The target was an M57 family metalloprotease from Gynurincola endophyticus, or possibly one domain of it: EGDLFISNDHLLQAENYAIQSLNSNEEHYRHVNLVTGLPRVISIRVNASLPASYITATNAAIARYNALGLSLTFTRVTTGGSIVINGVTGTSYLSMSGFPTGGNPYGSIDLNRSYLDTWASNTVVSVITHAIGHCIGFHHTDYYSATACNMDIVSGPSGIPVIIPGIPSSVPSWMNSCISNGMNIPFSVDDVLALNYVY

The starting binder was a nanobody: QVKLQESGGGLVQPGGSLRLSCASSVPDFKTFVFGWYRQAPGKQRELVAGIYGETVTKYADSVKGRFTISRDDAKNTVFLQMNSLTTEDTAVYYCNALRVKRYFTLNYWGQGTQVTVSS

Predicted complex (target, then binder):
Amino acid sequence: EGDLFISNDHLLQAENYAIQSLNSNEEHYRHVNLVTGLPRVISIRVNASLPASYITATNAAIARYNALGLSLTFTRVTTGGSIVINGVTGTSYLSMSGFPTGGNPYGSIDLNRSYLDTWASNTVVSVITHAIGHCIGFHHTDYYSATACNMDIVSGPSGIPVIIPGIPSSVPSWMNSCISNGMNIPFSVDDVLALNYVY
Amino acid sequence: QVKLQESGGGLVQPGGSLRLSCASSVPDFKTFVFGWYRQAPGKQRELVAGIYGETVTKYADSVKGRFTISRDDAKNTVFLQMNSLTTEDTAVYYCNALRVKRYFTLNYWGQGTQVTVSS
Repeated sequence: EGDLFISNDHLLQAENYAIQSLNSNEEHYRHVNLVTGLPRVISIRVNASLPASYITATNAAIARYNALGLSLTFTRVTTGGSIVINGVTGTSYLSMSGFPTGGNPYGSIDLNRSYLDTWASNTVVSVITHAIGHCIGFHHTDYYSATACNMDIVSGPSGIPVIIPGIPSSVPSWMNSCISNGMNIPFSVDDVLALNYVY
Repeated sequence: QVKLQESGGGLVQPGGSLRLSCASSVPDFKTFVFGWYRQAPGKQRELVAGIYGETVTKYADSVKGRFTISRDDAKNTVFLQMNSLTTEDTAVYYCNALRVKRYFTLNYWGQGTQVTVSS
């Protein structure tokens, strides 16, 4: 028995349809701006100046998203690209990205090579997967937490994050703002629910 | 009509094992999050385990390390392997299939299968 829900009241009252987070009081959040024109293929280019390990990590991050059966898919390209991944050095943040505008993903991701050149490969994959999450409209799950690490910077219009109803975050989430070398943060079941909710 | 049919429940001694099966006729099986829930007498239904795809799983703390959720996409079937059972695991176990979108929700429940752990 499937239902079609159109109103915000109905969405809020459907709380028992989601798999509840067992040990988390964090939430999934989205930006008001999302990628539109679904189904959609989003091209990602890794700047040629980056070491080949970043190409490998980007391909792995793309594979994580493409395994989910979303209305978005990603493909790596060598010219152009809707999202361009760049390297920076000497910044205080691990990565920089932004939120969608005009129905398009944010166009760039800066990765701090001072750290990431030597970090574990699965950690770099997780950082890229996280940054792509912002580019398609997801906020940090720990946005309101006093203990948020804010390891990355997100550009774009200000605005209160929009809660994704009935899908609290389990720990860890791919959109948590905390990560350290050696960690691997694949999508959780709750992350998959949030991604499928939006896309 | 979509159906979820659980099987494999029964009576088992403490320390024993059971394997539950959930045969599913949901359309587009791979797009659903499947879950096993349980409800003991006088208690609320609680999540035991959830799965999406082959490897994205979650478990209740009370069953972690003892229970394993899995799926066979060719047979449209989800499984719950339950090891090291205790009397606290006695409950009716329900299969759930969930797909949530902004504009609709598909949420299916099975009828349940009884698991009883007693000496």

The site centred on a target helix bearing Val189, Val192, Leu193, Asn196 and Tyr197. The nanobody's CDR2 loop lay near Val189 and the neighbouring target Leu68, while CDR3 met the Tyr197 end. Residues are numbered sequentially along each chain, not by an antibody scheme. All structures and effects on binding were computed rather than measured.

The first variant combined L98E and R102Y in CDR3, where Leu98 touched target Leu193 and Arg102 paired with the backbone of target Tyr197. It was predicted to bind far worse than the starting design, which remained the reference, or best design so far. No reliable pose emerged; a carboxylate beside leucine may have been costly.

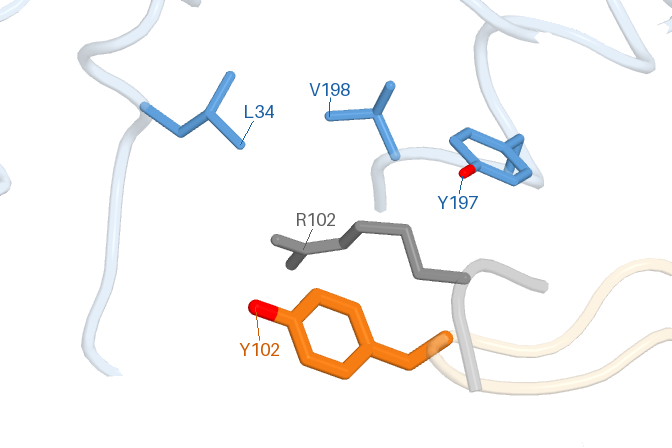
R102Y laid onto the earlier pose, with the old side chain gray, the new one orange and target Leu34, Tyr197 and Val198 blue. The close-ups each come from a single predicted structure, whose polar contacts are dashed; the text counts only contacts that most of the models share.

K58R altered a CDR2 lysine that touched target Ile19 and Val189 and formed a salt bridge with Asp190. The modelled interaction got stronger, and this variant became the reference. In a shifted pose, Arg58 kept the salt bridge and Val189 contact, while binder Val56 reached target Val192. Arginine's broader charged group may have allowed that repositioning.

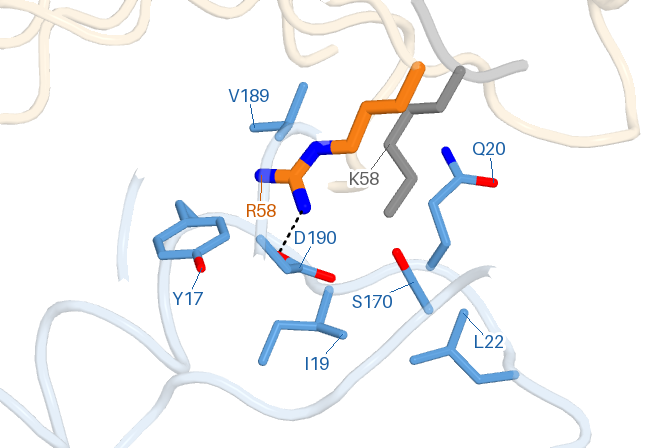
K58R with target Ile19, Val189 and Asp190.

V33L, Y59W and R102P came next. Val33 in CDR1 rested on target Val189 and Leu193, Tyr59 in CDR2 had no steady partner, and Arg102 bonded to target Tyr197. The predicted effect was strongly negative, and the binder could not be confidently placed. Proline lacks an amide hydrogen and may have disrupted backbone pairing, although it was not tested alone.

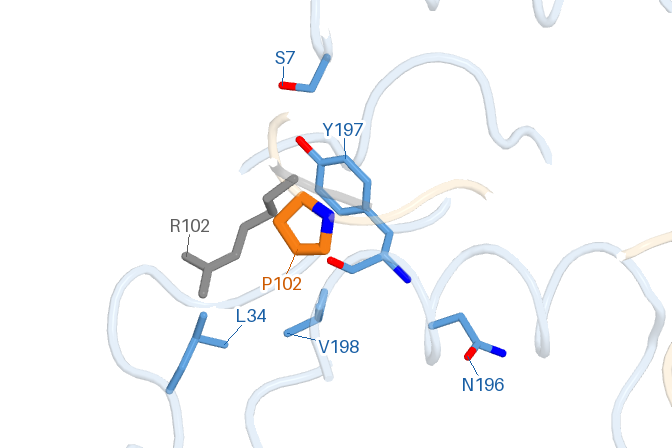
R102P laid onto the earlier pose, near target Asn196, Tyr197 and Val198.

Y52I replaced a CDR2 tyrosine that lay against target Leu68 and Val192 and hydrogen-bonded to the Leu68 backbone. This single mutation was predicted to weaken binding greatly, leaving no dependable pose. Isoleucine has neither the ring's reach nor its hydroxyl, suggesting that one or both anchored the loop.

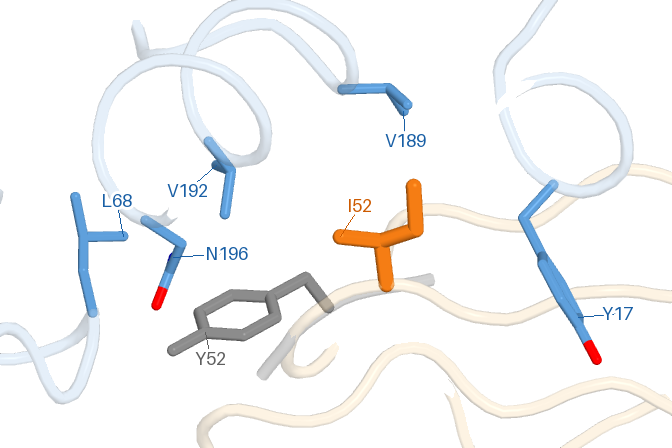
Y52I with target Leu68, Val189 and Val192.

Another variant carried G50Y in CDR2 with N96G and F104S in CDR3. Gly50 grazed target Val189, Asn96 made no lasting contact, and Phe104 touched target Leu4. The modelled interaction got much weaker, with no settled pose. Tyrosine may not have fitted in the space beside glycine, but the three effects could not be separated.

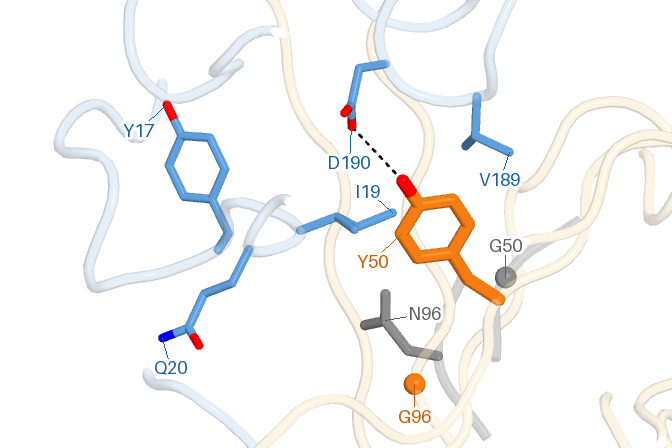
G50Y and N96G with target Ile19, Val189 and Asp190.

V56N and K101R changed a valine lying on target Ser188, Val189 and Val192, and a CDR3 lysine bonded to the backbone of target Asn196. The pair was predicted to diminish binding sharply. No trustworthy pose remained, possibly because polar asparagine suited the valine-rich patch poorly.

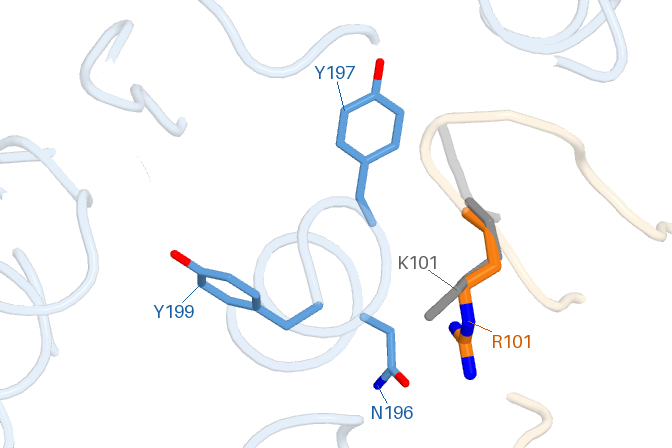
K101R laid onto the earlier pose, near target Asn196, Tyr197 and Tyr199.

Y59R and V100D replaced the non-contacting Tyr59 and a CDR3 valine resting on target Tyr197. This variant was predicted to bind far worse, and its placement was uncertain. Stripping water from an aspartate to set it against an aromatic ring was one plausible penalty.

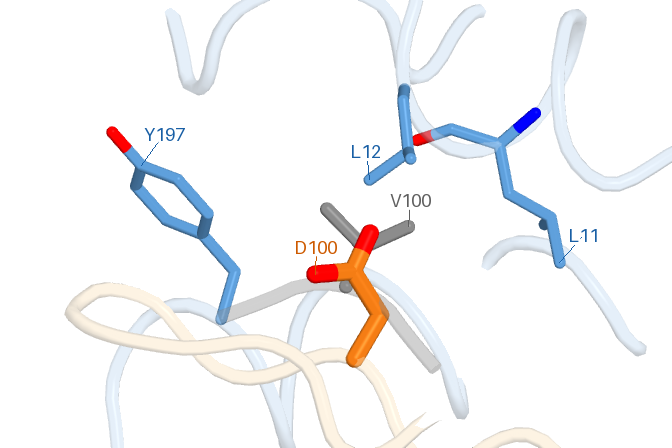
V100D with target Leu11, Leu12 and Tyr197.

N96S, R102S and F104H all fell in CDR3, where Asn96 had no stable partner, Arg102 engaged target Tyr197 and Phe104 touched target Leu4. The predicted effect was large and negative. In the shifted pose, Ser102 paired with the backbones of target Asn196 and Tyr197 without packing against the latter, while Ser96 and His104 made no steady contact. New bonds also formed nearby, so the contacts did not clearly explain the decline.

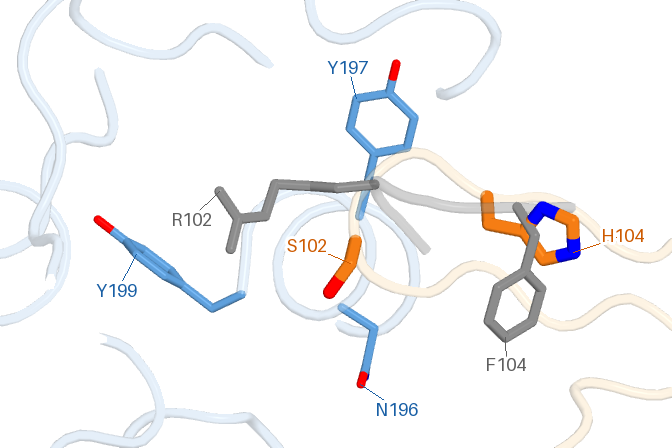
R102S and F104H near target Asn196, Tyr197 and Tyr199, with the old binder laid onto the new pose.

V56I and Y103S altered the valine on target Ser188, Val189 and Val192, and a CDR3 tyrosine touching target Asp3. Together they were predicted to boost binding, and both were carried forward. As the pose shifted, Ile56 added target Phe187, Ser103 had no steady partner, and Arg102 gained a bond to the backbone of target Val198. Isoleucine's extra carbon may have filled the hydrophobic patch better.

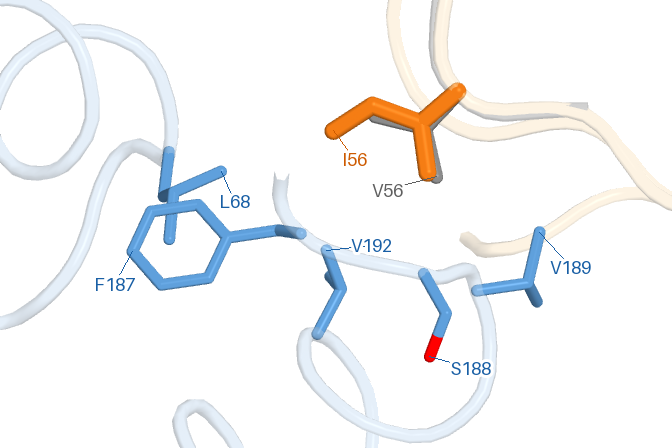
V56I with target Phe187, Ser188, Val189 and Val192.

The next variant joined I56V, on that same patch, to F104R and T105R at two CDR3 positions without persistent contacts. The modelled interaction got far weaker. Val56 lost target Phe187 and Val192, Arg104 found no partner, and Arg105 reached target Phe5 and Pro165. Binder Val100 and Lys101 also lost bonds to the target backbone, so both poorer packing and a displaced CDR3 may have contributed.

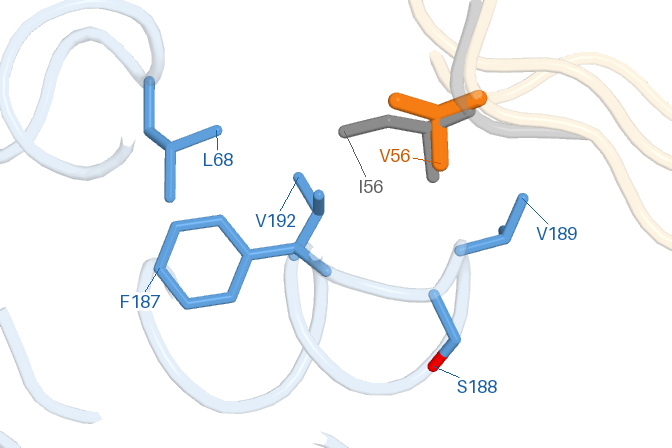
I56V with target Phe187, Val189 and Val192.

R102Y alone replaced the arginine that packed against target Tyr197 and bonded to the backbones of Tyr197 and Val198. It was predicted to weaken binding. Tyr102 hydrogen-bonded to target Ser71, paired with Asn196 and Tyr197, and touched Val198 and Tyr199. However, the pose shifted, breaking the bonds from binder Val100 and Lys101 to target Tyr197 and Asn196, respectively. In this background, those losses may have outweighed the gains.

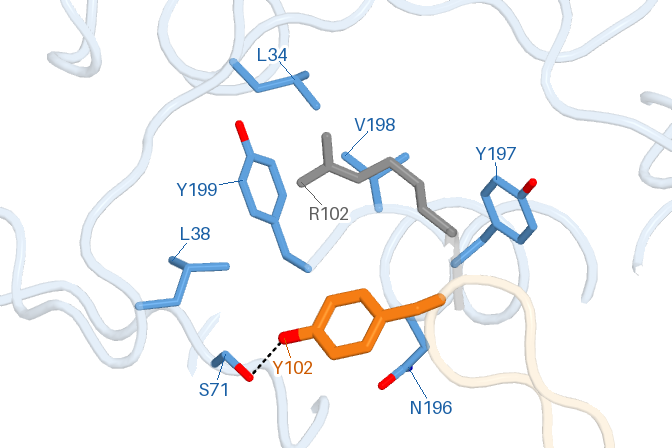
R102Y with target Ser71, Tyr197, Val198 and Tyr199.

R58N, L98M and R102G changed the arginine salt-bridged to target Asp190, the leucine on target Leu193 and the arginine on target Tyr197. The predicted effect was positive, giving a new reference with a different pose. Asn58 touched target Val171 and Ser188 and bonded to the Val189 backbone, Met98 spanned target Pro168 and Leu193, and Gly102 paired with the backbones of target Asn196 and Tyr197. Shedding two long, charged side chains may have let the binder settle differently, though no mutation could be credited alone.

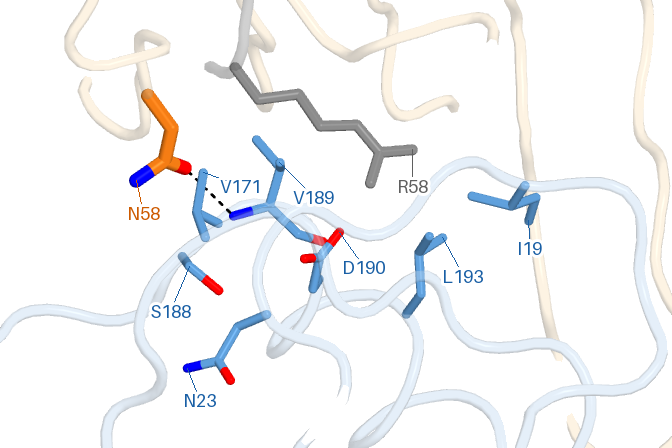
R58N with target Val171, Ser188, Val189 and Asp190.

Y52V, I56L and N58Q reshaped CDR2. Tyr52 had bonded to target Leu68, Ile56 had covered target Phe187 through Val189, and Asn58 had bonded to target Val189. The variant was predicted to bind much worse and gave no reliable pose. Losing Tyr52 was a likely contributor, given the result with Y52I.

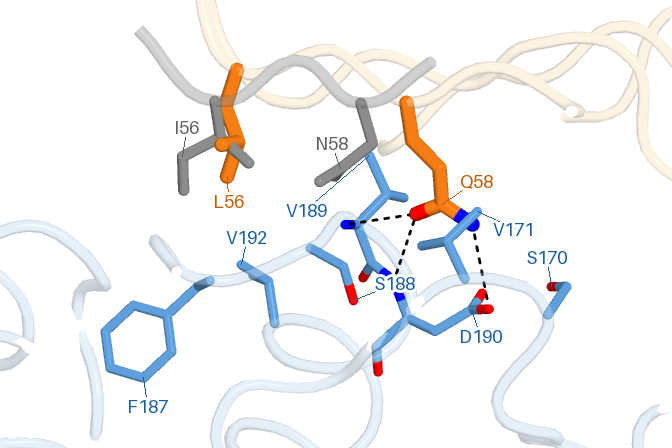
N58Q and I56L with target Val171, Phe187, Ser188 and Val189.

V100T and G102F replaced a valine on target Leu193 and Tyr197 and the glycine paired with target Asn196 and Tyr197. They were predicted to strengthen binding and entered the reference. Thr100 kept valine's packing and added hydrogen bonds to both partners' backbones. Phe102 retained the backbone pairing while reaching target Leu38, Ser71 and Tyr199, and binder Lys101 and Ser103 gained bonds as the pose shifted. A hydroxyl on a valine-sized side chain and a ring covering more nonpolar surface may both have helped.

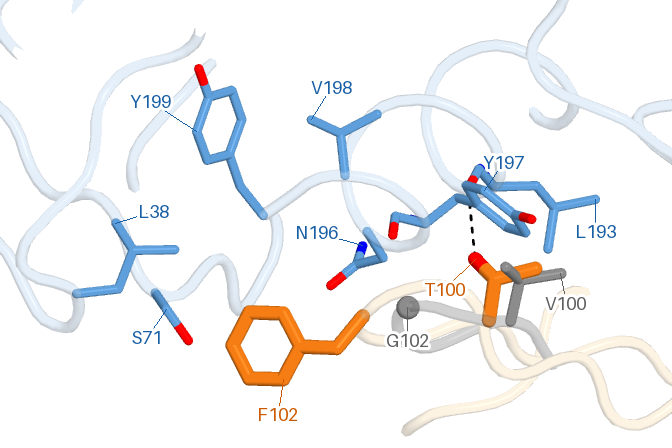
V100T and G102F with target Leu38, Ser71, Leu193, Tyr197 and Tyr199.

I56V, N58K and F102R altered residues that lay, respectively, against target Phe187 through Val189, against Val171 and Ser188, and against Leu38, Ser71 and Tyr199. Predicted binding diminished steeply, and no pose was well defined. All three substitutions restored starting residues, suggesting that these no longer suited the rearranged interface.

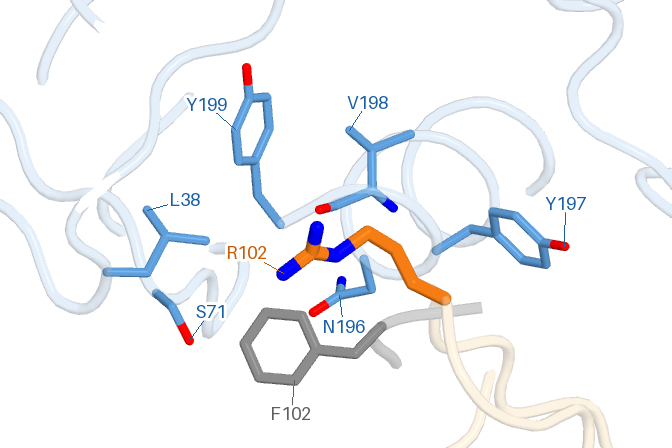
F102R laid onto the earlier pose, near target Leu38, Ser71 and Tyr199.

M98L and T100L changed the methionine on target Pro168 and Leu193 and the threonine bonded to target Leu193 and Tyr197. The modelled interaction got much weaker. Leu98 lost target Pro168, while Leu100 reached target Ile167 but lacked threonine's hydrogen bonds. Binder Ser103 also lost its pairing with target Tyr197. Added bulk apparently could not make up for these losses.

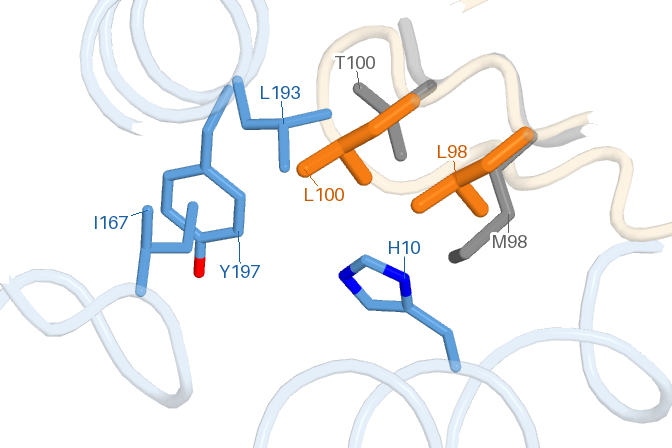
T100L and M98L near target Ile167, Leu193 and Tyr197, with the old binder laid onto the new pose.

V33F, I51R and S103D involved all three CDRs. Val33 sat on target Val189, Val192 and Leu193, Ile51 brushed target Val189, and Ser103 paired with target Tyr197. The predicted effect was strongly negative, without a credible pose. Crowding at position 33 or new charges beside nonpolar surface could have been responsible.

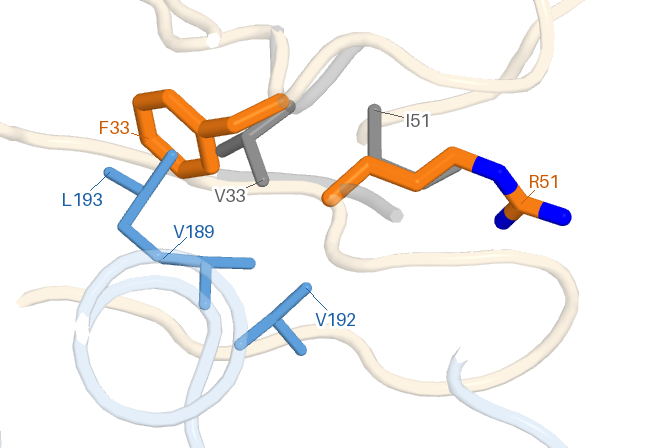
V33F and I51R laid onto the earlier pose, near target Val189, Val192 and Leu193.

The best design carried V56I, K58N, L98M, V100T, R102F and Y103S. It had a confidently modelled interface and was predicted to bind far better than the start. Its sequence was: QVKLQESGGGLVQPGGSLRLSCASSVPDFKTFVFGWYRQAPGKQRELVAGIYGETITNYADSVKGRFTISRDDAKNTVFLQMNSLTTEDTAVYYCNAMRTKFSFTLNYWGQGTQVTVSS

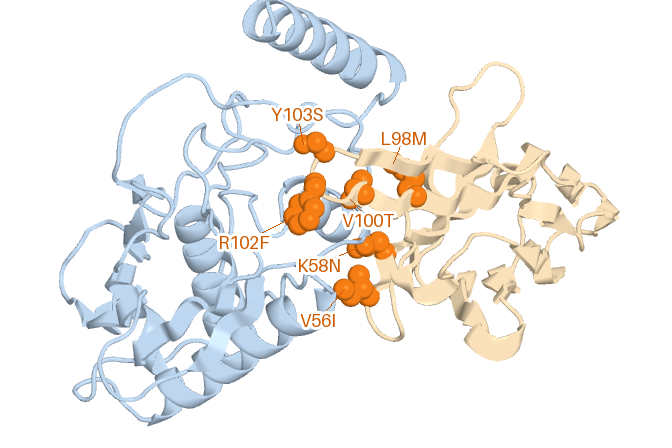
The final complex, with the target pale blue, the binder pale orange and side chains that differ from the start as orange spheres.

Overall, the predictions favored a binder that covered the nonpolar face of the target helix while hydrogen-bonding to exposed backbone around it. On one side, this meant compact Val33 against the helix, Tyr52 bonded to target Leu68, branched Ile56 reaching target Phe187, and short, neutral Asn58 bonded to target Val189. In CDR3, it meant flexible Met98 between target Pro168 and Leu193, small, polar Thr100 at target Leu193 and Tyr197, and aromatic Phe102 against target Leu38 and Tyr199, with Lys101 and Ser103 adding hydrogen bonds.

The predictions disfavored aliphatic replacements for Tyr52. Variants with acidic residues at binder positions 98, 100 or 103, greater bulk at 33 or 50, asparagine at 56, leucine at 100 or proline at 102 also fared poorly, though each carried other mutations. Preferences appeared to depend on context: tyrosine at 102 weakened predicted binding in an earlier pose, whereas phenylalanine there belonged to the best design.